Student: The target is the bacterial large ribosomal subunit protein uL22: MEAKAIEKYIRISPRKVKYVIDIVKKKPVEEAIGILSLTPNRAAVYVKKAIQSASANATENFKEYKVAEDDLVIKEIYVNEGPTLKRFKPRARGRADRVLKRTSHITVLVSDENKKNLVKKGKKSNVKNKQSKKEAKV

The starting nanobody, numbered sequentially along its chain, is: QVQLQESGGGLVQAGGSLRLSCAASGSSFGKFMFGWYRQAPGKQRELVAVIGKRSAVYADSVKGRFTISRDNAKNTVYLQMDSLRPEDTAVYYCNAQHFINAGLNYWGQGTQVTVSS

The predicted pose of the binder on its target:
């Protein structure tokens, strides 16, 4: 089960956002939020909000399954370039400063796959190869 | 709405220990992540530790010395502070942040921790 959120028109460059999302890729949502709370930049604030929005969508979309927020994992997170905003700031001295602001769109996909993945991880390595142990018997 | 009340601050010698408590009342305790922040005189407030339902994350400056915990039955969050140093002197604030709604963010009044050399 998956849910998505897109935070559009974030007034932070895609490059700055990319640094932050690389820290939290594929992590549990709860851990990612904690890490981003310790990251003291503006991009971390928006990345955290995007993750929270996707998590809210998951809990709302799957109420019947009672998906807990702490069961969610970040399946995908990426940033795309948004439009560049051009703005003139009026000034008291009759000057207008030209301001160019790059924007980003942050996409987050969260899933409760962690339950299945944990079960598969716990069972996959317990099969012993009997052939590698037999050579001494003969 | 959530009300937070810190306690357990005080004066302690370097190398000593303190345990801070944060009693939460109001809305659902289980829907919040909780953090401890601190602010020393003339410095900006900094996050020390944060705890969700299953995980905790710590600032590097306190890792290995401080332990955050929560008791869901008592609606209380703790910060066990060991091996205290004078630079840990600050006002410590409890924070509750809703897991998915960033607009729901609450603060306690703060408790003073003073570590003498």
């Amino acid at each position: 089960m998956e849910a998505k959120a897109i935070e559009k028109y974030i007034r932070i460059s895609p490059r700055k956002v990319k640094y932050v999302i690389d820290i939290v890729k594929k992590k549990p949502v709860e851990e990612a939020i904690g890490i981003l709370s310790l990251t003291p930049n503006r991009a971390a604030v928006y990345v955290k909000k995007a993750i929270q929005s996707a998590s809210a969508n998951a809990t709302e979309n799957f109420k019947e399954y009672k998906v807990a927020e702490d069961d969610l994992v970040i399946k995908e997170i990426y940033v795309n370039e948004g439009p560049t905003l051009k703005r003139f700031k009026p000034r008291a001295r009759g000057r207008a400063d030209r301001v160019l602001k790059r924007t980003s769109h942050i996409t987050v996909l969260v899933s409760d796959e962690n339950k299945k993945n944990l079960v598969k991880k716990g069972k996959k390595s317990n099969v012993k190869n009997k052939q590698s142990k037999k050579e001494a018997k003969v | 709405q959530v009300q937070l009340q810190e306690s357990g601050g005080g004066l302690v010698q370097a190398g000593g220990s303190l345990r801070l408590s944060c009693a939460a009342s109001g809305s659902s305790f289980g829907k919040f992540m909780f953090g401890w922040y601190r602010q020393a005189p003339g410095k900006q407030r900094e996050l020390v530790a944060v705890i969700g339902k299953r995980s905790a994350v710590y600032a590097d400056s306190v890792k290995g010395r401080f332990t955050i915990s929560r008791d869901n039955a008592k609606n209380t969050v703790y910060l066990q502070m060991d091996s205290l140093r004078p630079e840990d002197t600050a006002v410590y604030y409890c924070n509750a942040q809703h897991f998915i709604n960033a607009g729901l963010n609450y603060w306690g009044q703060g408790t003073q921790v003073t570590v003498s050399s």

Nothing here has been measured; all structures and effects on binding are a model's predictions.

If we make R54K, I100R and A102V, do we lose predicted affinity?

Tutor: Yes, it falls, and the model cannot place this variant reliably. In the starting binder, Arg54 in CDR2 forms salt bridges with the target's Asp70 and Asp71. In CDR3, Ile100 rests against the target's Ser55, Ala56 and Glu69, while Ala102 grazes its Gln52. A long, charged arginine may suit Ile100's shallow patch poorly, but any of the substitutions could be responsible.

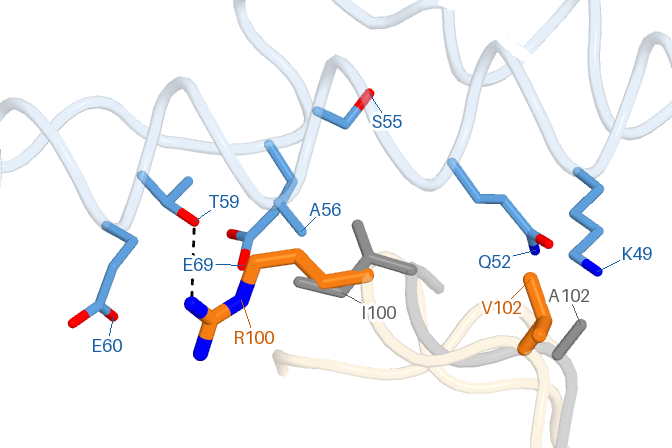
I100R and A102V near the target's Gln52, Ser55, Ala56 and Glu69, with old side chains gray, new ones orange and target residues blue. Dashes in these pictures mark polar contacts in a single prediction; some don't hold up in repeat predictions, and the text doesn't count them.

Student: True or false: V50P, S55N and A59I would boost predicted affinity.

Tutor: False; it goes down, again with no dependable pose. The binder's Val50 originally lies against the target's Gly34, its Ser55 hydrogen-bonds to the target's Glu30 through both backbone and side chain, and its Ala59 brushes the target's Leu38. Proline might distort the strand entering CDR2, or asparagine might fit Glu30 badly.

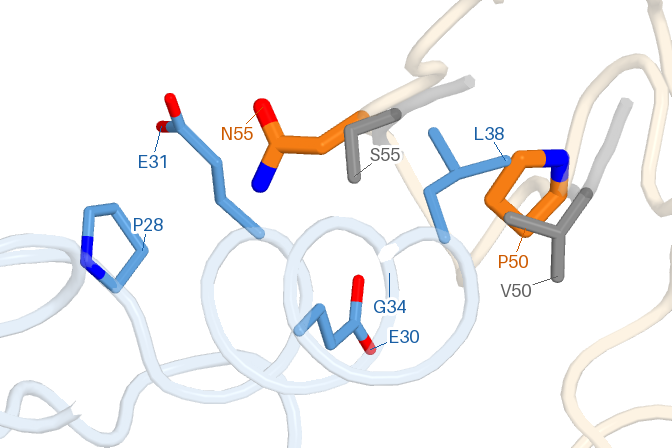
S55N and V50P near the target's Glu30, Glu31 and Gly34.

Student: Is this binder improved by F99L?

Tutor: It appears so, with a large predicted gain. Phe99 in CDR3 packs against the target's Glu30 and Glu69 and makes a backbone hydrogen bond to its Gln52. Leucine keeps all that and also reaches the target's Ile33 and Asp70. A smaller, branched side chain probably settles into this space better than a flat ring. This becomes the working design.

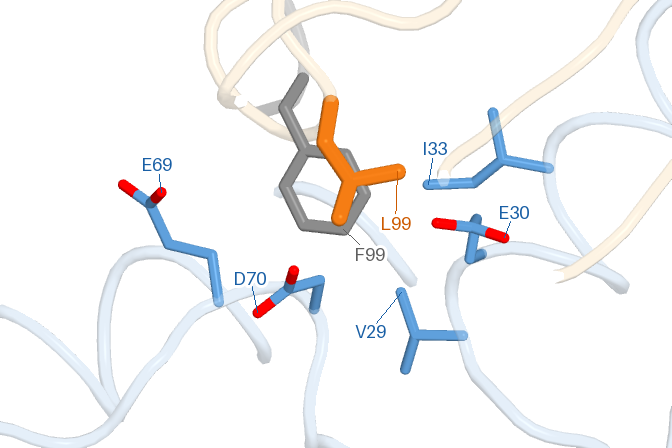
F99L among the target's Glu30, Ile33, Glu69 and Asp70.

Student: Does the G52S, I100L variant outperform the working design in predicted binding?

Tutor: No, it underperforms badly. The binder's Leu100 touches the same residues as isoleucine. Its Ser52 gains packing and a hydrogen bond with the target's Glu30, which glycine hardly reaches. However, the binder's Ser55 loses its hydrogen bonds to Glu30, and Leu99 loses contact with the target's Asp70. A side chain at 52 may disturb CDR2's hold on Glu30, though I100L could contribute.

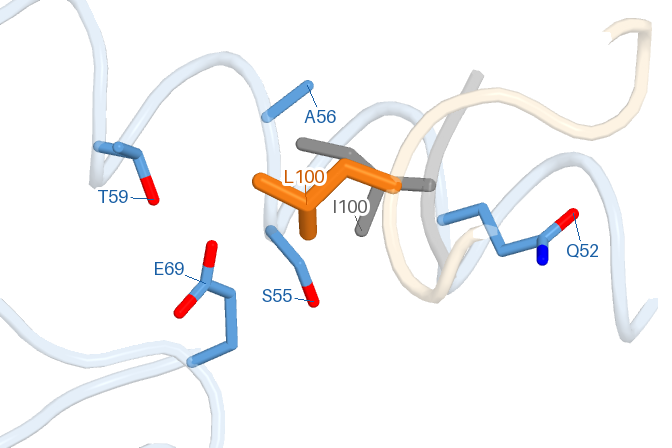
I100L beside the target's Ser55, Ala56 and Glu69.

Student: If we make S55D and L99M, does predicted affinity drop?

Tutor: Yes, sharply, and no reliable pose emerges. Aspartate puts a negative charge where the binder's Ser55 meets the target's Glu30 and Glu31, so repulsion is plausible. Methionine also replaces the well-packed Leu99 with a more flexible chain, and the effects cannot be separated.

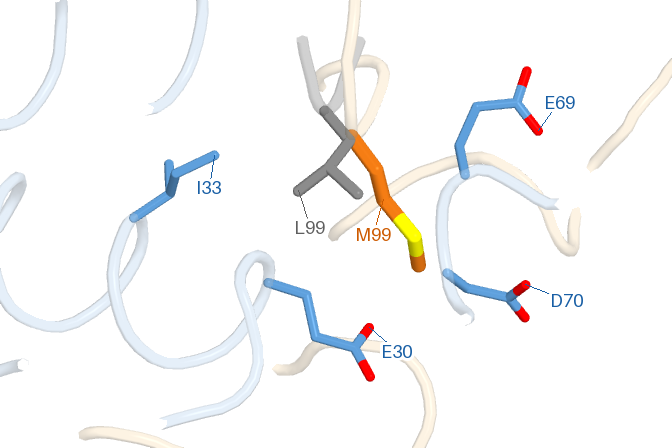
L99M among the target's Glu30, Ile33, Glu69 and Asp70.

Student: True or false: M33K and S55R would raise predicted affinity.

Tutor: False; it goes down steeply, and the binder's placement is uncertain. Positive charges might seem suited to these glutamates. But Met33 in CDR1 packs against the target's Glu30 and Ile33, where lysine could be partly buried, and arginine may be too bulky to replace the binder's Ser55.

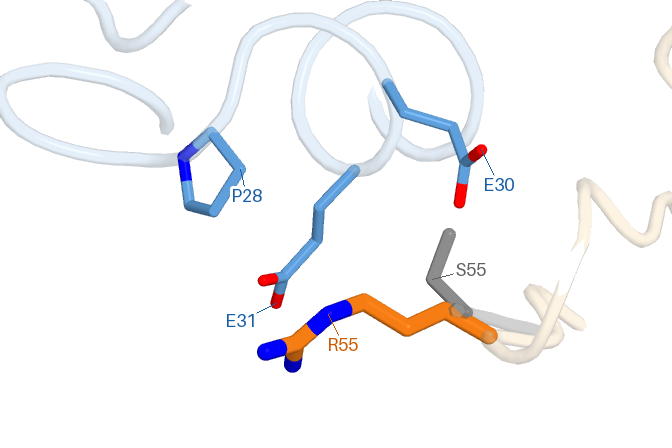
S55R near the target's Pro28, Glu30 and Glu31, with the variant laid onto the earlier design's pose.

Student: Is the binder improved by K53N and A102P?

Tutor: It appears so; predicted binding is stronger. The binder's Asn53 keeps the backbone hydrogen bond to the target's Glu30 and trades lysine's salt bridge with Asp70 for a hydrogen bond. Its Pro102, like alanine, only grazes the target's Gln52. The contacts don't clearly explain the gain, though proline may stiffen CDR3. Both substitutions join the working design.

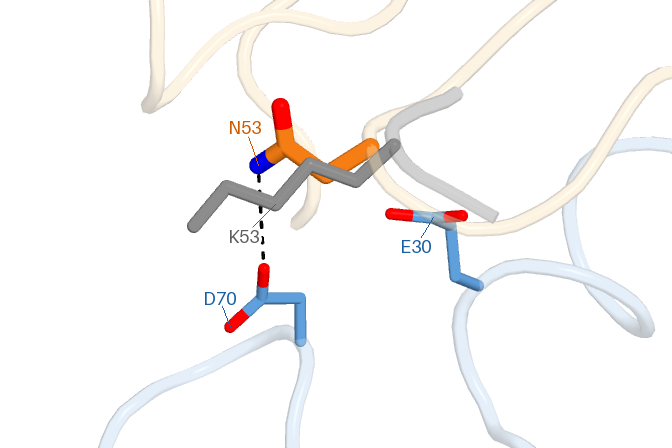
K53N beside the target's Glu30 and Asp70.

Student: Does the Y58I, L99P, I100T variant outperform the working design?

Tutor: No, it is predicted to bind far more weakly. The binder's residue 58 skims the target's Leu38 either way, and Thr100 adds a hydrogen bond to the target's Glu69. But Pro99 gives up all of leucine's packing, keeping only the backbone bond to the target's Gln52, and the binder's Lys31 loses its salt bridge with Glu69. The lost packing is a likely contributor.

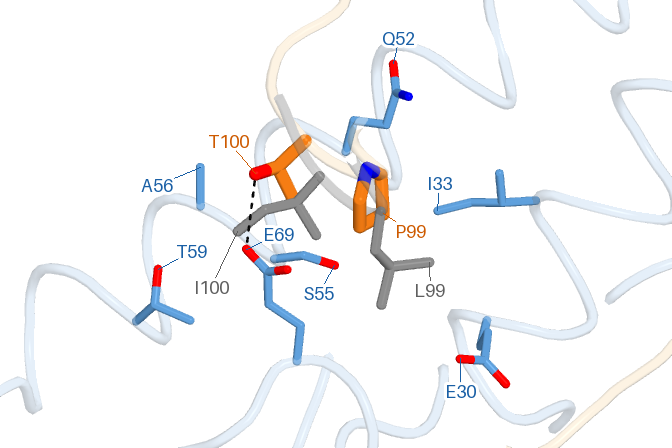
I100T and L99P near the target's Ile33, Gln52, Ala56 and Glu69.

Student: If we make R54H and L99Y, do we lose affinity?

Tutor: Yes, it is expected to fall. The binder's His54 packs and hydrogen-bonds with the target's Asp70 but lacks arginine's salt bridge to Asp71. Its Tyr99 gains a hydrogen bond to the target's Glu30 but misses Ile33, as phenylalanine does. The new bonds apparently don't make up for the lost charge pairing and hydrophobic contact.

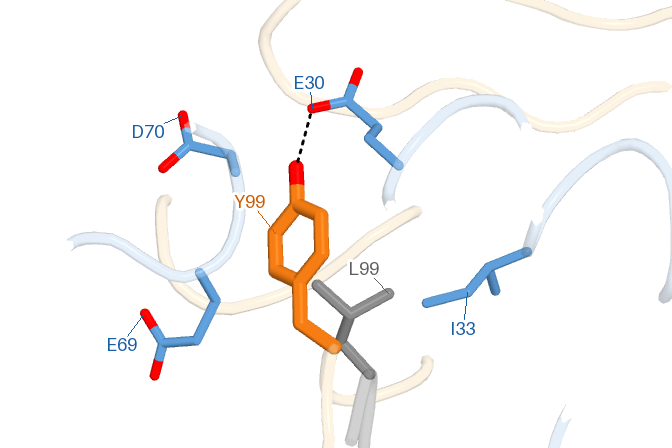
L99Y among the target's Glu30, Ile33, Glu69 and Asp70.

Student: True or false: S55T, V57L and Q97E would boost affinity.

Tutor: True, predicted affinity goes up. The binder's Thr55 keeps serine's hydrogen bonds to the target's Glu30 and adds packing against it. Leu57 still covers the target's Gly34 and Ile35, though it loses Leu38. In CDR3, Glu97 turns a hydrogen bond with the target's Lys48 into a salt bridge and also bonds to its Gln52, against which the binder's Pro102 now packs. Charge pairing and a closer fit may both help, and all three substitutions are carried forward.

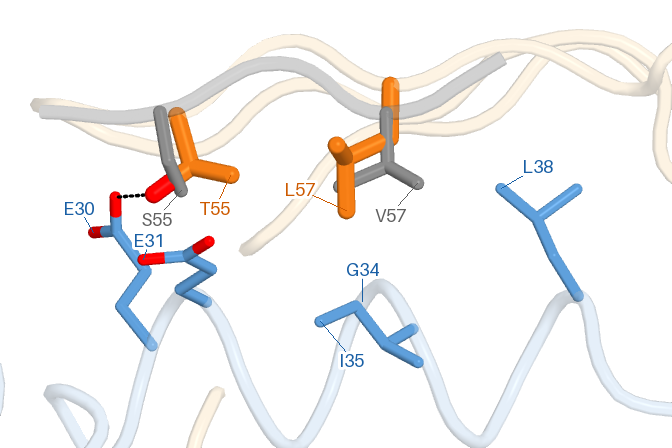
V57L and S55T along the target's Glu30, Glu31, Gly34, Ile35 and Leu38.

Student: Is the binder improved by F32Y, I100V and G103E?

Tutor: It appears not; predicted binding hardly changes. The binder's positions 32 and 103 make no lasting target contact before or after. Its Val100 loses the target's Thr59, which Ile100 reaches in the working design, but keeps Ser55, Ala56 and Glu69. The working design stays.

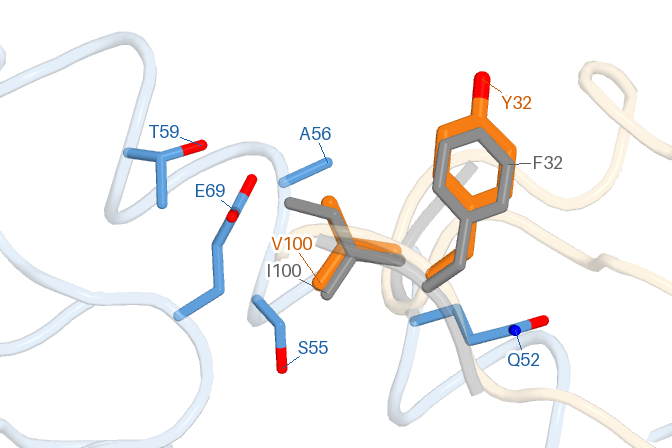
I100V and F32Y, with the target's Ser55, Ala56, Thr59 and Glu69.

Student: Does I100V alone outperform the working design?

Tutor: No, they are predicted to perform alike. Valine keeps isoleucine's branching next to the backbone and loses only the target's Thr59, suggesting that this contact matters little.

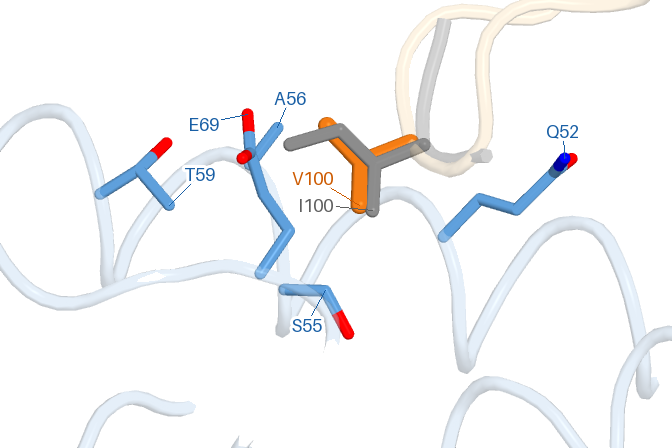
I100V beside the target's Ser55, Ala56, Thr59 and Glu69.

Student: If we make S28G, do we lose affinity?

Tutor: No, predicted affinity is kept. Neither serine nor glycine at this CDR1 position stays in touch with the target, and the substitution is not adopted.

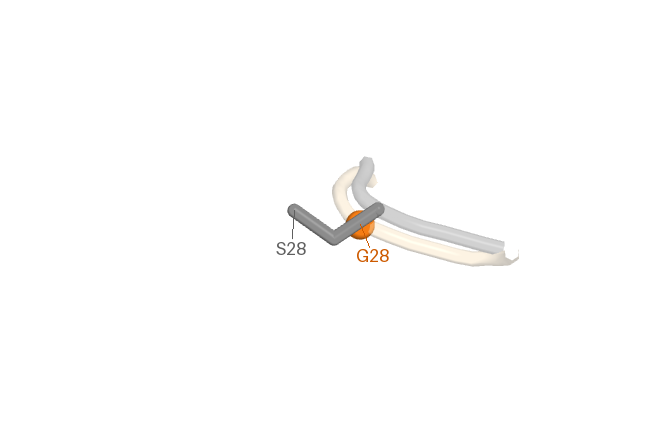
S28G, with no target residue close enough to be drawn.

Student: True or false: F34V, I100V and N101Y would increase predicted affinity.

Tutor: False; it stays level. The binder's Tyr101 gains packing on the target's Ala56, while Val100 again misses Thr59. The binder's residue 34 has no stable target contact in either form, yet its Met33 and Val50 lose the target's Ile33 and Gly34, respectively. Gains and losses may cancel, and the working design stands.

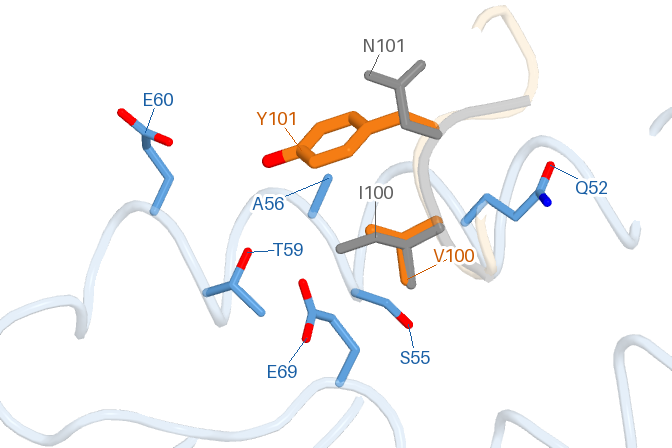
I100V and N101Y near the target's Ser55, Ala56, Thr59 and Glu69.

Student: Is the binder improved by S28G and I100V together?

Tutor: It appears not; the prediction is about the same, as with each alone. The binder's Gly28 stays clear of the target, and its Val100 keeps most of isoleucine's packing. Neither is carried forward.

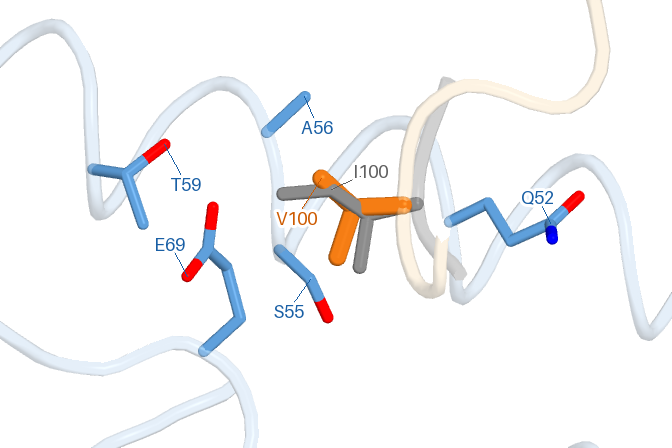
I100V near the target's Gln52, Ser55, Ala56, Thr59 and Glu69.

Student: Does the G52T, E97D variant outperform the working design in predicted binding?

Tutor: No, it underperforms by a wide margin. The binder's Asp97, shorter than glutamate, loses both the salt bridge to the target's Lys48 and the bond to its Gln52. The binder's Thr52 and Arg54 gain contacts with the target's Glu30, but Met33 loses its packing there, and Thr55 loses its packing and backbone bond. This echoes the G52S variant, although neither isolates position 52.

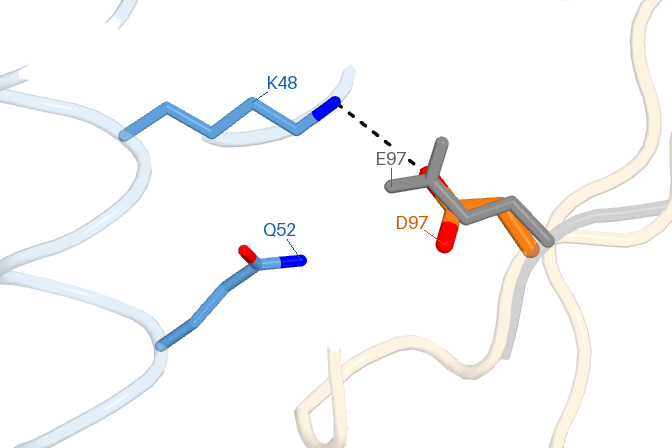
E97D beside the target's Lys48 and Gln52.

Student: Which design is best overall?

Tutor: The one carrying K53N, S55T, V57L, Q97E, F99L and A102P. It has a confidently modelled interface and is predicted to bind far better than the starting nanobody.

Its sequence is: QVQLQESGGGLVQAGGSLRLSCAASGSSFGKFMFGWYRQAPGKQRELVAVIGNRTALYADSVKGRFTISRDNAKNTVYLQMDSLRPEDTAVYYCNAEHLINPGLNYWGQGTQVTVSS

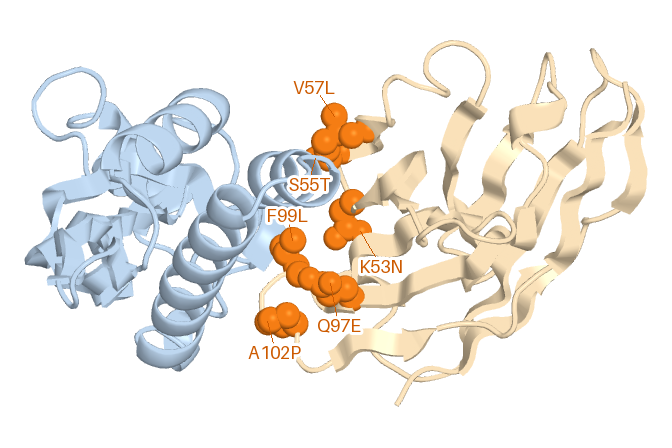
The whole final complex, with the target pale blue, the binder pale orange and side chains that differ from the start as orange spheres.

Student: What does this target want from a binder?

Tutor: The predictions favor a CDR2 that holds the target's Glu30 through the backbone of binder residues 53 to 55, with glycine at 52 and a small hydroxyl side chain at 55. The target's acidic Glu69, Asp70 and Asp71 pair with the binder's Lys31, Asn53 and Arg54, respectively, while its Lys48 suits the reach of a glutamate at 97.

The clearest preference is leucine at binder position 99, packed against the target's Ile33. Isoleucine or valine serves at 100, and proline fits at 102. The binder's Met33, Leu47, Val50 and Leu57 cover the target's helix from Glu30 to Leu38.

The predictions argue against phenylalanine at 99. More tentatively, since these changes come in combinations, avoid tyrosine or proline at 99, a side chain at 52, charge at 33 or 55, replacing Arg54, and shortening Glu97. An added hydrogen bond seems to be a poor trade when it comes with lost packing or a looser hold on the target's Glu30.